The starting design is a 113-residue nanobody modelled against a DUF2325 domain-containing protein, with all three of its CDR loops reaching the target. Every structure and outcome described here is a computational prediction, not a measurement.

Target sequence: MNVLLLGRKGVVVEEARRRLGLSGVRLYGGSNIDDVRRVFDEAPIDHVVMGAGIDLPARLEIVREIFLRSDTTTVHLKDVASGPEGFLPFVRSVLAGLRGQALDALGASR

Starting nanobody sequence: DVQLVESGGGLVQPGGSLRLSCAASESISRNYRMAWYRQGPGEQRELVAVISYLGNTDYADSVKGRFTISRDNAKNMVYLLMSNLRPEDTAVYYCNRYKGEPWGQGTQVTVSS

Predicted complex (target, then binder):
Amino acid sequence: MNVLLLGRKGVVVEEARRRLGLSGVRLYGGSNIDDVRRVFDEAPIDHVVMGAGIDLPARLEIVREIFLRSDTTTVHLKDVASGPEGFLPFVRSVLAGLRGQALDALGASR
Amino acid sequence: DVQLVESGGGLVQPGGSLRLSCAASESISRNYRMAWYRQGPGEQRELVAVISYLGNTDYADSVKGRFTISRDNAKNMVYLLMSNLRPEDTAVYYCNRYKGEPWGQGTQVTVSS
Repeated sequence: MNVLLLGRKGVVVEEARRRLGLSGVRLYGGSNIDDVRRVFDEAPIDHVVMGAGIDLPARLEIVREIFLRSDTTTVHLKDVASGPEGFLPFVRSVLAGLRGQALDALGASR
Repeated sequence: DVQLVESGGGLVQPGGSLRLSCAASESISRNYRMAWYRQGPGEQRELVAVISYLGNTDYADSVKGRFTISRDNAKNMVYLLMSNLRPEDTAVYYCNRYKGEPWGQGTQVTVSS
């Protein structure tokens, strides 16, 4: 599974890999549409997770570029309210859901 | 890194047929729309046909009804079946990801009158 992480200031991939501790996941990092183009040329990206710091015009351009290239790559946008420390927990939850993991660990009643 | 190998080109008479093949590694083709492009003498490279990973196709107006793009995802192959060839189809044909880089060597198709 190849995952691109996008943040306004970039993503330290080695730190993210260590903190996520996920097996079978290869992480890529970037901050802008040029990074998206470069990474998509290097590897078959399965999922993209974007932080809340990427503004709306840039986000729209990035999403359009991804879907022009792929009809199977998914794109996931983090909310602002969870703050910067919420990014890697969001990535973990997205990837768990994409792997079809049960939600019982989240307390199904809410 | 670039693992795009186009083949199947050659010399053919007008009205003839050719089938082009593109060997593109999984690292290049998985998830991605693949396309055939062509570049005639003194011309810019132009898009000919596109196929998505799920099999949705689109064609340039100049080749609709004559060319068929297909792919075999299990074999990481992309094909272009060209029928009813015309002299204006003479070009070097390139396979790539839609909007992708870099480019392979291409395969020459020559339709002689």

Residues are numbered sequentially along each chain, not by an antibody scheme. The site consists of two target segments, Phe40 to Asp46 and Phe67 to Thr72, each running from a helix into a loop.

In the binder's CDR1, Arg30 forms a salt bridge with target Asp46, Asn31 and Tyr32 bridge the two segments, and Arg33 hydrogen-bonds to the backbone of target Leu68 and Arg69. In CDR2, Ser52, Tyr53 and Leu54 gather around target Asp71 and Thr72. In CDR3, Arg97 and Glu101 meet target Asp41, while Tyr98 and Lys99 lie against target Leu68.

Changes always refer to the binder. Each mutant is built on and compared with the template, meaning the best design so far.

What does Leu54Ala do in CDR2? It is predicted to be tolerated, and the template stays. Leucine rests against target Asp71 and Thr72 and hydrogen-bonds to Asp71 through its backbone. Alanine gives up the packing but keeps the bond, which suggests that the main chain matters more here than the leucine side chain.

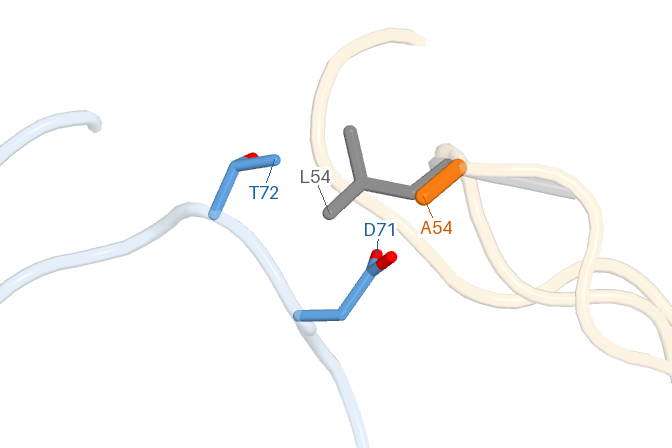
Leu54Ala beside target Asp71 and Thr72, with the old side chain gray, the new one orange and target residues blue, as in all the close-ups. In every panel, a dashed line is a polar contact in that particular model; the discussion ignores those that don't recur across predictions.

How does Tyr32Ser + Tyr53Phe + Tyr98His fare? This mutant is predicted to be severely damaging and is dropped. In the template, Tyr32 lies against target Phe40, Ala43, Pro44 and Ser70 and bonds to the backbone of Ala43 and Ile45. Binder Tyr53 touches target Thr72, and Tyr98 touches target Leu68. The mutant cannot be placed reliably, so its contacts are unknown and no single change can be blamed.

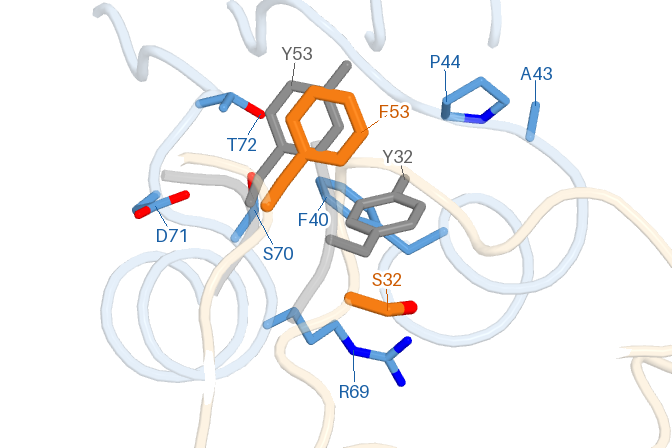
Tyr32Ser and Tyr53Phe, with target Phe40, Ala43, Pro44 and Arg69 to Thr72.

What happens with Tyr32Lys alone? The change is predicted to be very damaging, so the template keeps tyrosine. No trustworthy binding pose emerges to replace the ring's contacts. One plausible reason is that a long, positively charged chain suits a spot between target Phe40 and Pro44 poorly, especially with target Arg69 nearby.

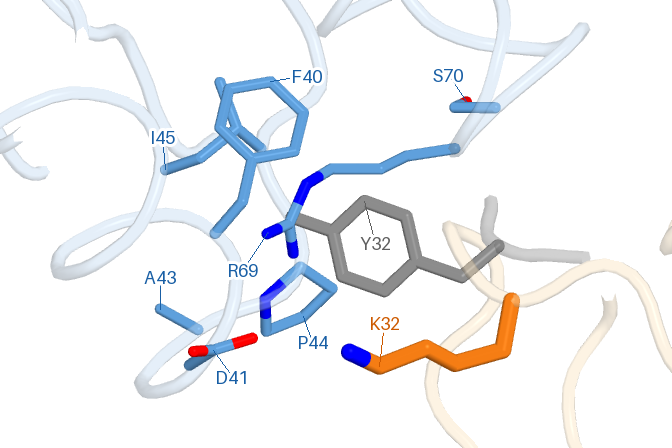
Tyr32Lys among target Phe40, Ala43, Pro44, Ile45, Arg69 and Ser70.

What is the effect of Ser27Thr + Ile28Val + Lys99Val? Together they are predicted to be advantageous, and this mutant becomes the template. In CDR1, Ser27 only grazes target Ala43 and Pro44, whereas threonine settles against target Glu42. Binder position 28 makes no lasting contact either way.

In CDR3, Val99 loses the lysine's backbone hydrogen bond to target Arg69 but sits against both Leu68 and Arg69. Closer packing and the removal of a positive charge beside an arginine may both help, though the changes are not tested separately.

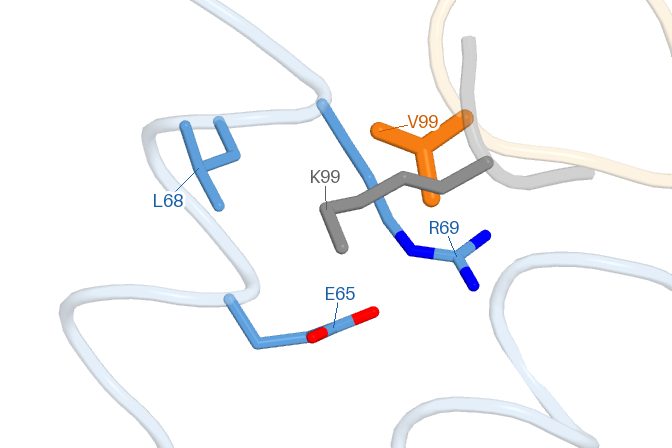
Lys99Val with target Glu65, Leu68 and Arg69.

Where does Arg30Leu + Tyr53Lys + Arg97Tyr lead? The prediction is that it is highly damaging, and the template stands. Binder Arg30 pairs with target Asp46, Tyr53 contacts target Asp71 and Thr72, and Arg97 bonds to the backbone of target Phe40 and Asp41. The mutant has no dependable pose. Removing arginines from an acidic stretch is a likely cost, but it cannot be separated from the change at position 53.

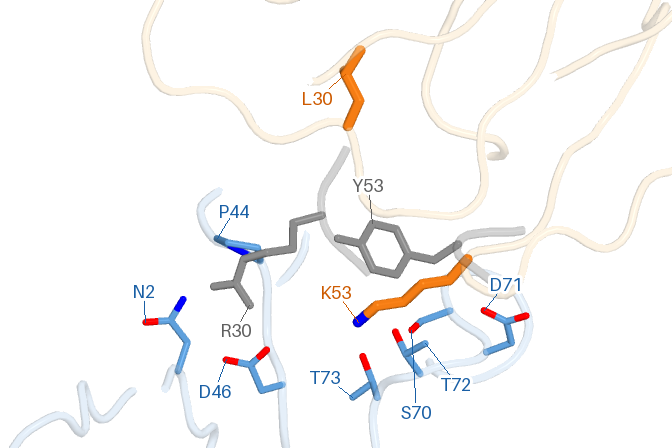
Tyr53Lys and Arg30Leu laid onto the template's pose, near target Pro44, Asp46, Asp71 and Thr72.

How does the design respond to Glu101Ser in CDR3? Serine is predicted to be advantageous and is carried forward. In the current template Glu101 has no consistent contact with the target, and serine merely brushes target Asp41. So light a touch explains little. The benefit may come from removing a negative charge near the target's acidic Asp41 and Glu42.

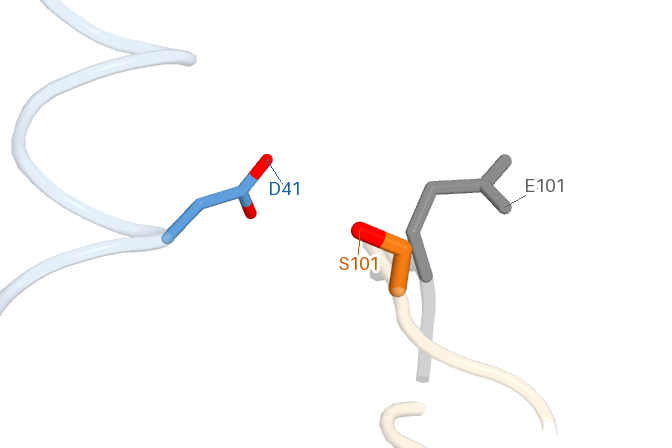
Glu101Ser near target Asp41.

What about Tyr32Asn? It is predicted to be advantageous, making this mutant the new template. Tyrosine bonds to the backbone of target Phe40, Ala43 and Ile45 and fills the space between the two segments. Asparagine trades these contacts for a hydrogen bond to target Arg69.

The rest of CDR1 adjusts. Binder Asn31 releases target Asp46 and Ser70, and now lies against Phe40 and bonds to its backbone. Binder Thr27 gains contact with target Asp41, while Arg30 loses a bond to the backbone of target Pro44. A small, neutral amide seems to let Asn31 take over part of the ring's role while itself engaging the target arginine, a combination lysine would be ill suited to.

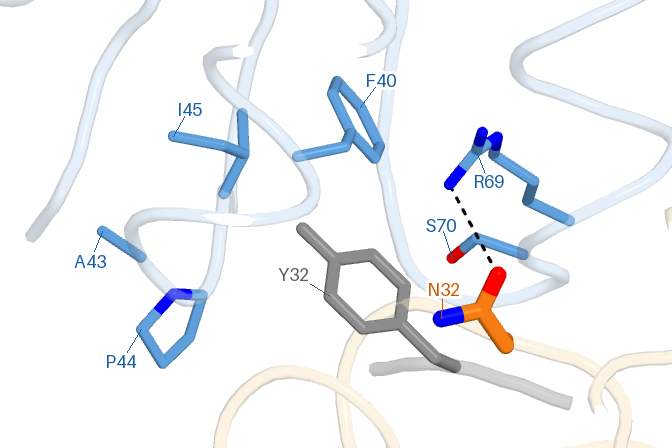
Tyr32Asn with target Phe40, Ala43, Pro44, Ile45, Arg69 and Ser70.

What follows from Asn31Asp? This change is predicted to be strongly damaging and is discarded. Asn31 hydrogen-bonds to the backbone of target Phe40, Ala43 and Ile45. Aspartate instead bonds to target Ser70 and Thr72, bringing its negative charge near target Asp46. The links from binder Asn32 to target Arg69 and Thr27 to target Asp41 disappear, and Arg97 swaps its salt bridge with Asp41 for a backbone bond. Aspartate cannot donate hydrogen bonds as the amide does, and repulsion probably adds to the cost.

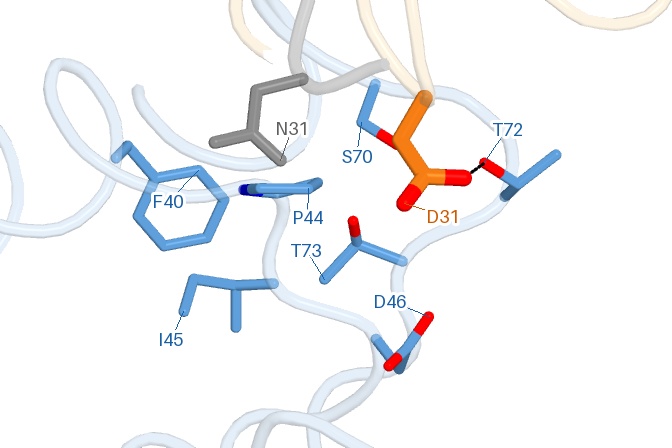
Asn31Asp with target Phe40, Pro44, Ile45, Asp46, Ser70 and Thr72.

How does Asn31Gly + Asn32Asp + Leu54Pro turn out? It is predicted to be very damaging, leaving the template unchanged. No credible pose is found. Glycine removes the amide that holds the target backbone, aspartate adds charge where Asn32 meets target Arg69, and proline lacks the backbone NH that may bond to target Asp71. Any of these could contribute.

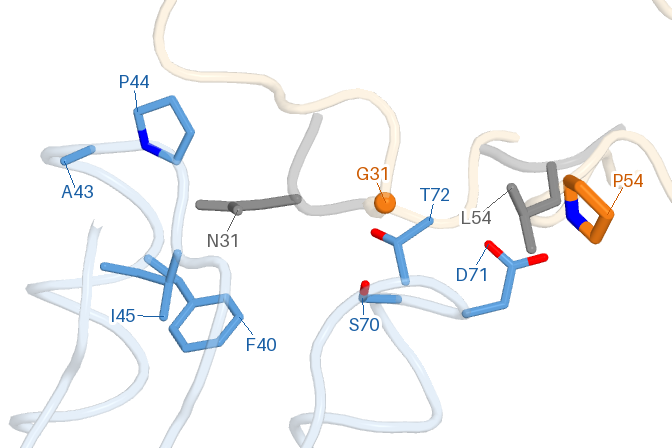
Asn31Gly and Leu54Pro laid onto the template's pose, with target Phe40, Ala43 to Ile45 and Ser70 to Thr72.

What does Leu54Tyr bring? Tyrosine is predicted to be severely damaging, and leucine stays. Both residues make the backbone bond to target Asp71 and lie against Asp71 and Thr72, so the contacts do not explain the result. Since alanine is tolerated in an earlier template, excess bulk is one possibility.

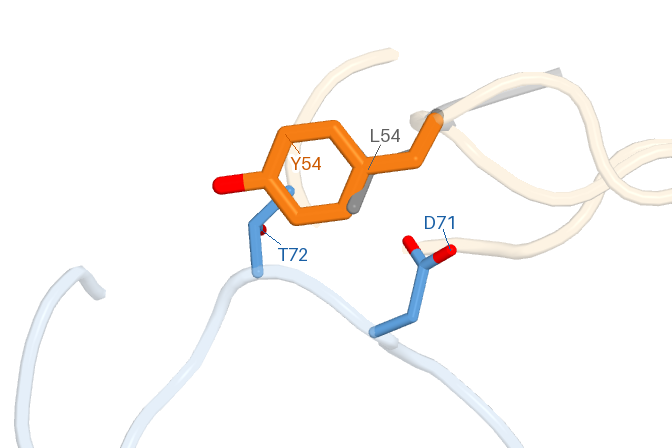
Leu54Tyr beside target Asp71 and Thr72.

And Leu54Asn? Asparagine is predicted to be tolerated, with no gain that would replace the template. It keeps the main-chain bond to target Asp71, adds a bond to that residue's backbone and loses touch with Thr72. A modest polar side chain appears to serve about as well as leucine beside this polar loop.

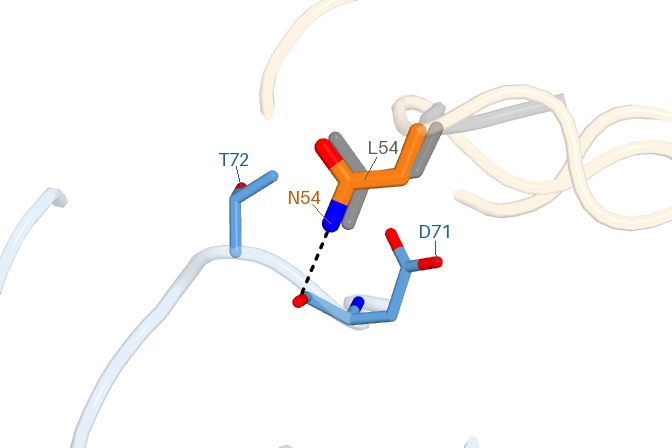
Leu54Asn beside target Asp71 and Thr72.

What is the result of Thr27Pro + Tyr98Asp + Val99Ile? The combination is predicted to be highly damaging and is set aside. In the template, Thr27 lies along target Asp41 to Pro44, Tyr98 skims target Leu68, and Val99 rests on Leu68 and Arg69. The mutant's placement is too uncertain to read. Proline may distort CDR1, or the other changes may disturb CDR3, but none is isolated.

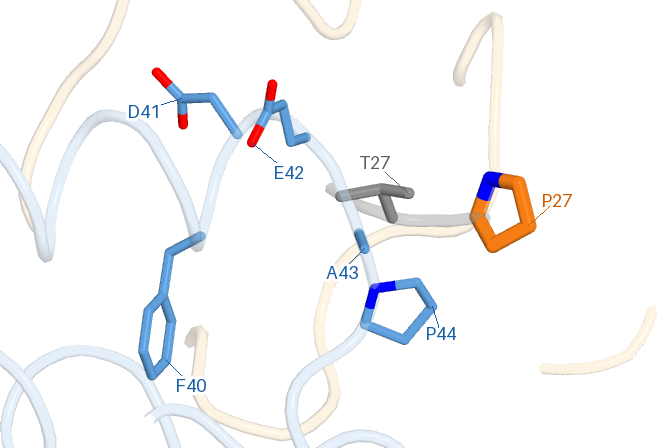
Thr27Pro laid onto the template's pose, alongside target Phe40 to Pro44.

How does Leu54Phe compare? It is predicted to be strongly damaging and is not kept. The backbone bond to target Asp71 and the packing against Asp71 and Thr72 persist, so again the contacts offer no explanation. With both aromatics faring badly, the ring itself looks a likelier cause than tyrosine's hydroxyl.

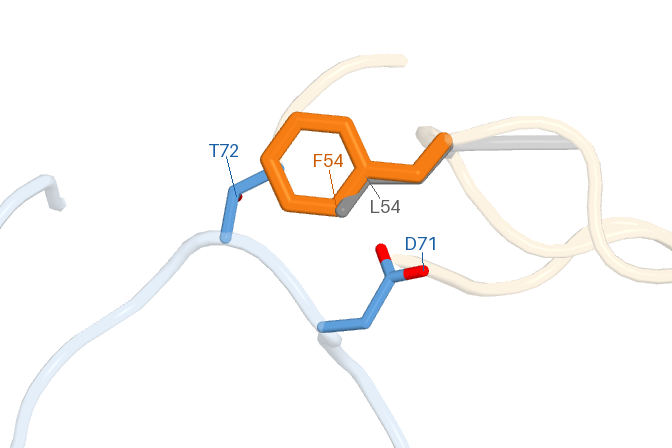
Leu54Phe beside target Asp71 and Thr72.

What comes of Asn31Leu? Leucine is predicted to be very damaging, so asparagine remains. The bonds to the backbone of target Phe40, Ala43 and Ile45 vanish. Leucine lies against target Pro44, Ile45 and Asp46 and bonds to Ser70 through its main chain. Binder Thr27 loses much of its packing, although Arg97 gains a bond to the backbone of target Phe40. Leucine and aspartate both resemble asparagine in size, which points to the amide's hydrogen bonding as the important feature.

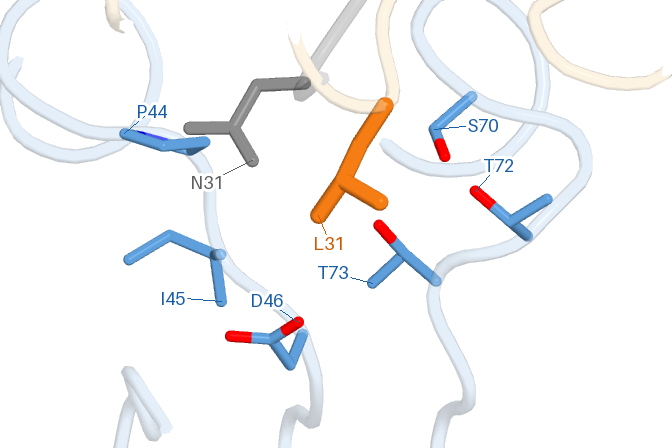
Asn31Leu with the old binder laid onto the new pose, near target Pro44 to Asp46, Ser70 and Thr72.

What does Tyr98Phe do in CDR3? It is predicted to be tolerated, and the template holds. Either ring makes only glancing contact with target Leu68, so the hydroxyl seems to contribute little.

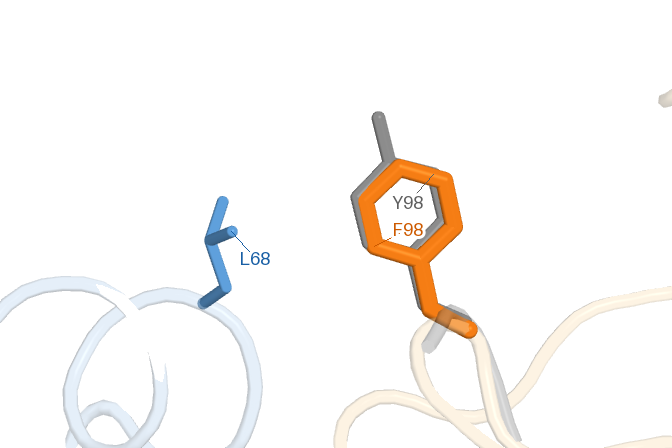
Tyr98Phe near target Leu68.

How does Ser52Thr + Leu54Ile + Tyr98Phe perform? This mutant is predicted to be severely damaging and goes no further. Thr52 keeps serine's contacts with target Asp71, and Phe98 still skims target Leu68. Ile54 retains Asp71 but loses Thr72, while binder Thr27 leaves target Pro44 and Val99 leaves target Arg69. Because Tyr98Phe alone is tolerated, suspicion falls on the CDR2 changes, whose branching near the backbone may crowd the loop. The modest contact losses do not settle the matter.

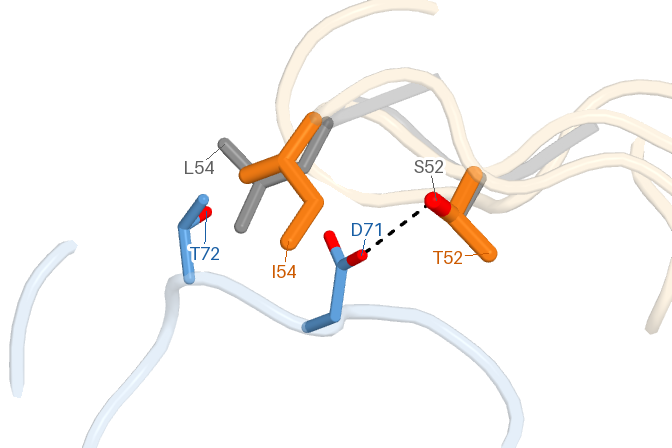
Leu54Ile and Ser52Thr with target Asp71 and Thr72.

What happens with Thr27Ser + Leu54Lys + Tyr98His? It is predicted to be damaging, though less severely than the previous mutant, and the template is retained. Ser27 bonds to the backbone of target Asp41 but no longer nestles against Asp41 and Glu42, while binder Glu26 gains contact with target Pro44. Lys54 keeps leucine's contacts and adds a bond to the backbone of target Asp71. His98 loses the faint touch on target Leu68. The added hydrogen bonds apparently do not offset the costs, which cannot be assigned to one change.

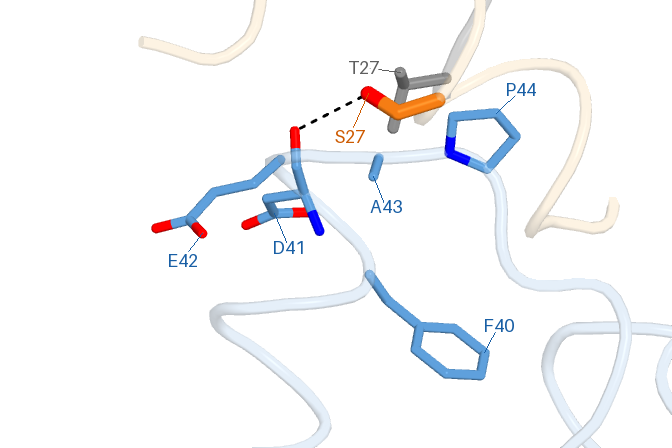
Thr27Ser alongside target Phe40 to Pro44.

The best design overall carries Ser27Thr + Ile28Val + Tyr32Asn + Lys99Val + Glu101Ser. It is predicted to be far better than the starting design, and its interface is modelled with confidence.

Final nanobody sequence: DVQLVESGGGLVQPGGSLRLSCAASETVSRNNRMAWYRQGPGEQRELVAVISYLGNTDYADSVKGRFTISRDNAKNMVYLLMSNLRPEDTAVYYCNRYVGSPWGQGTQVTVSS

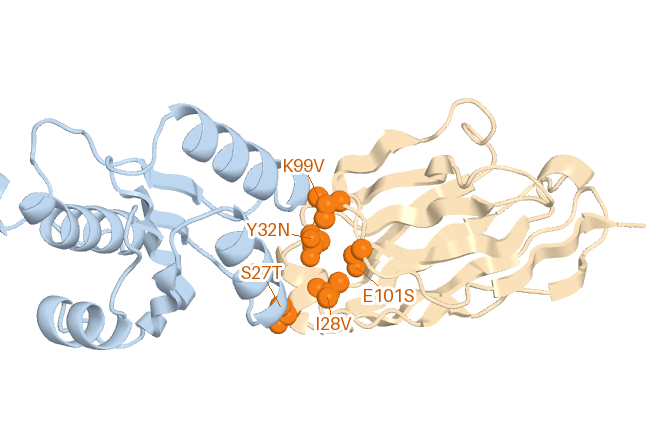
The whole final complex, with the target pale blue, the binder pale orange and side chains that differ from the start shown as orange spheres.

For this target, the predictions favor a CDR1 with neutral amides at its centre: Asn31 to bond with the backbone of target Phe40, Ala43 and Ile45, and Asn32 to meet target Arg69. The favored design also has positive Arg30 and Arg97 paired with target Asp46 and Asp41, and Arg33 holding the backbone of target Phe67 to Arg69, although none is tested alone. Compact Thr27 and Val99 supply packing, with their benefit seen only in a combined mutant.

In CDR2, the models favor keeping Ser52 and the backbone bonds from positions 53 and 54 to target Asp71. Leucine, alanine or asparagine serves at binder position 54, either tyrosine or phenylalanine at 98, and serine is preferred to glutamate at 101. The predictions argue against aspartate or leucine at 31, lysine at 32 and aromatic rings at 54, and suggest caution about placing negative charge near the target's acidic residues.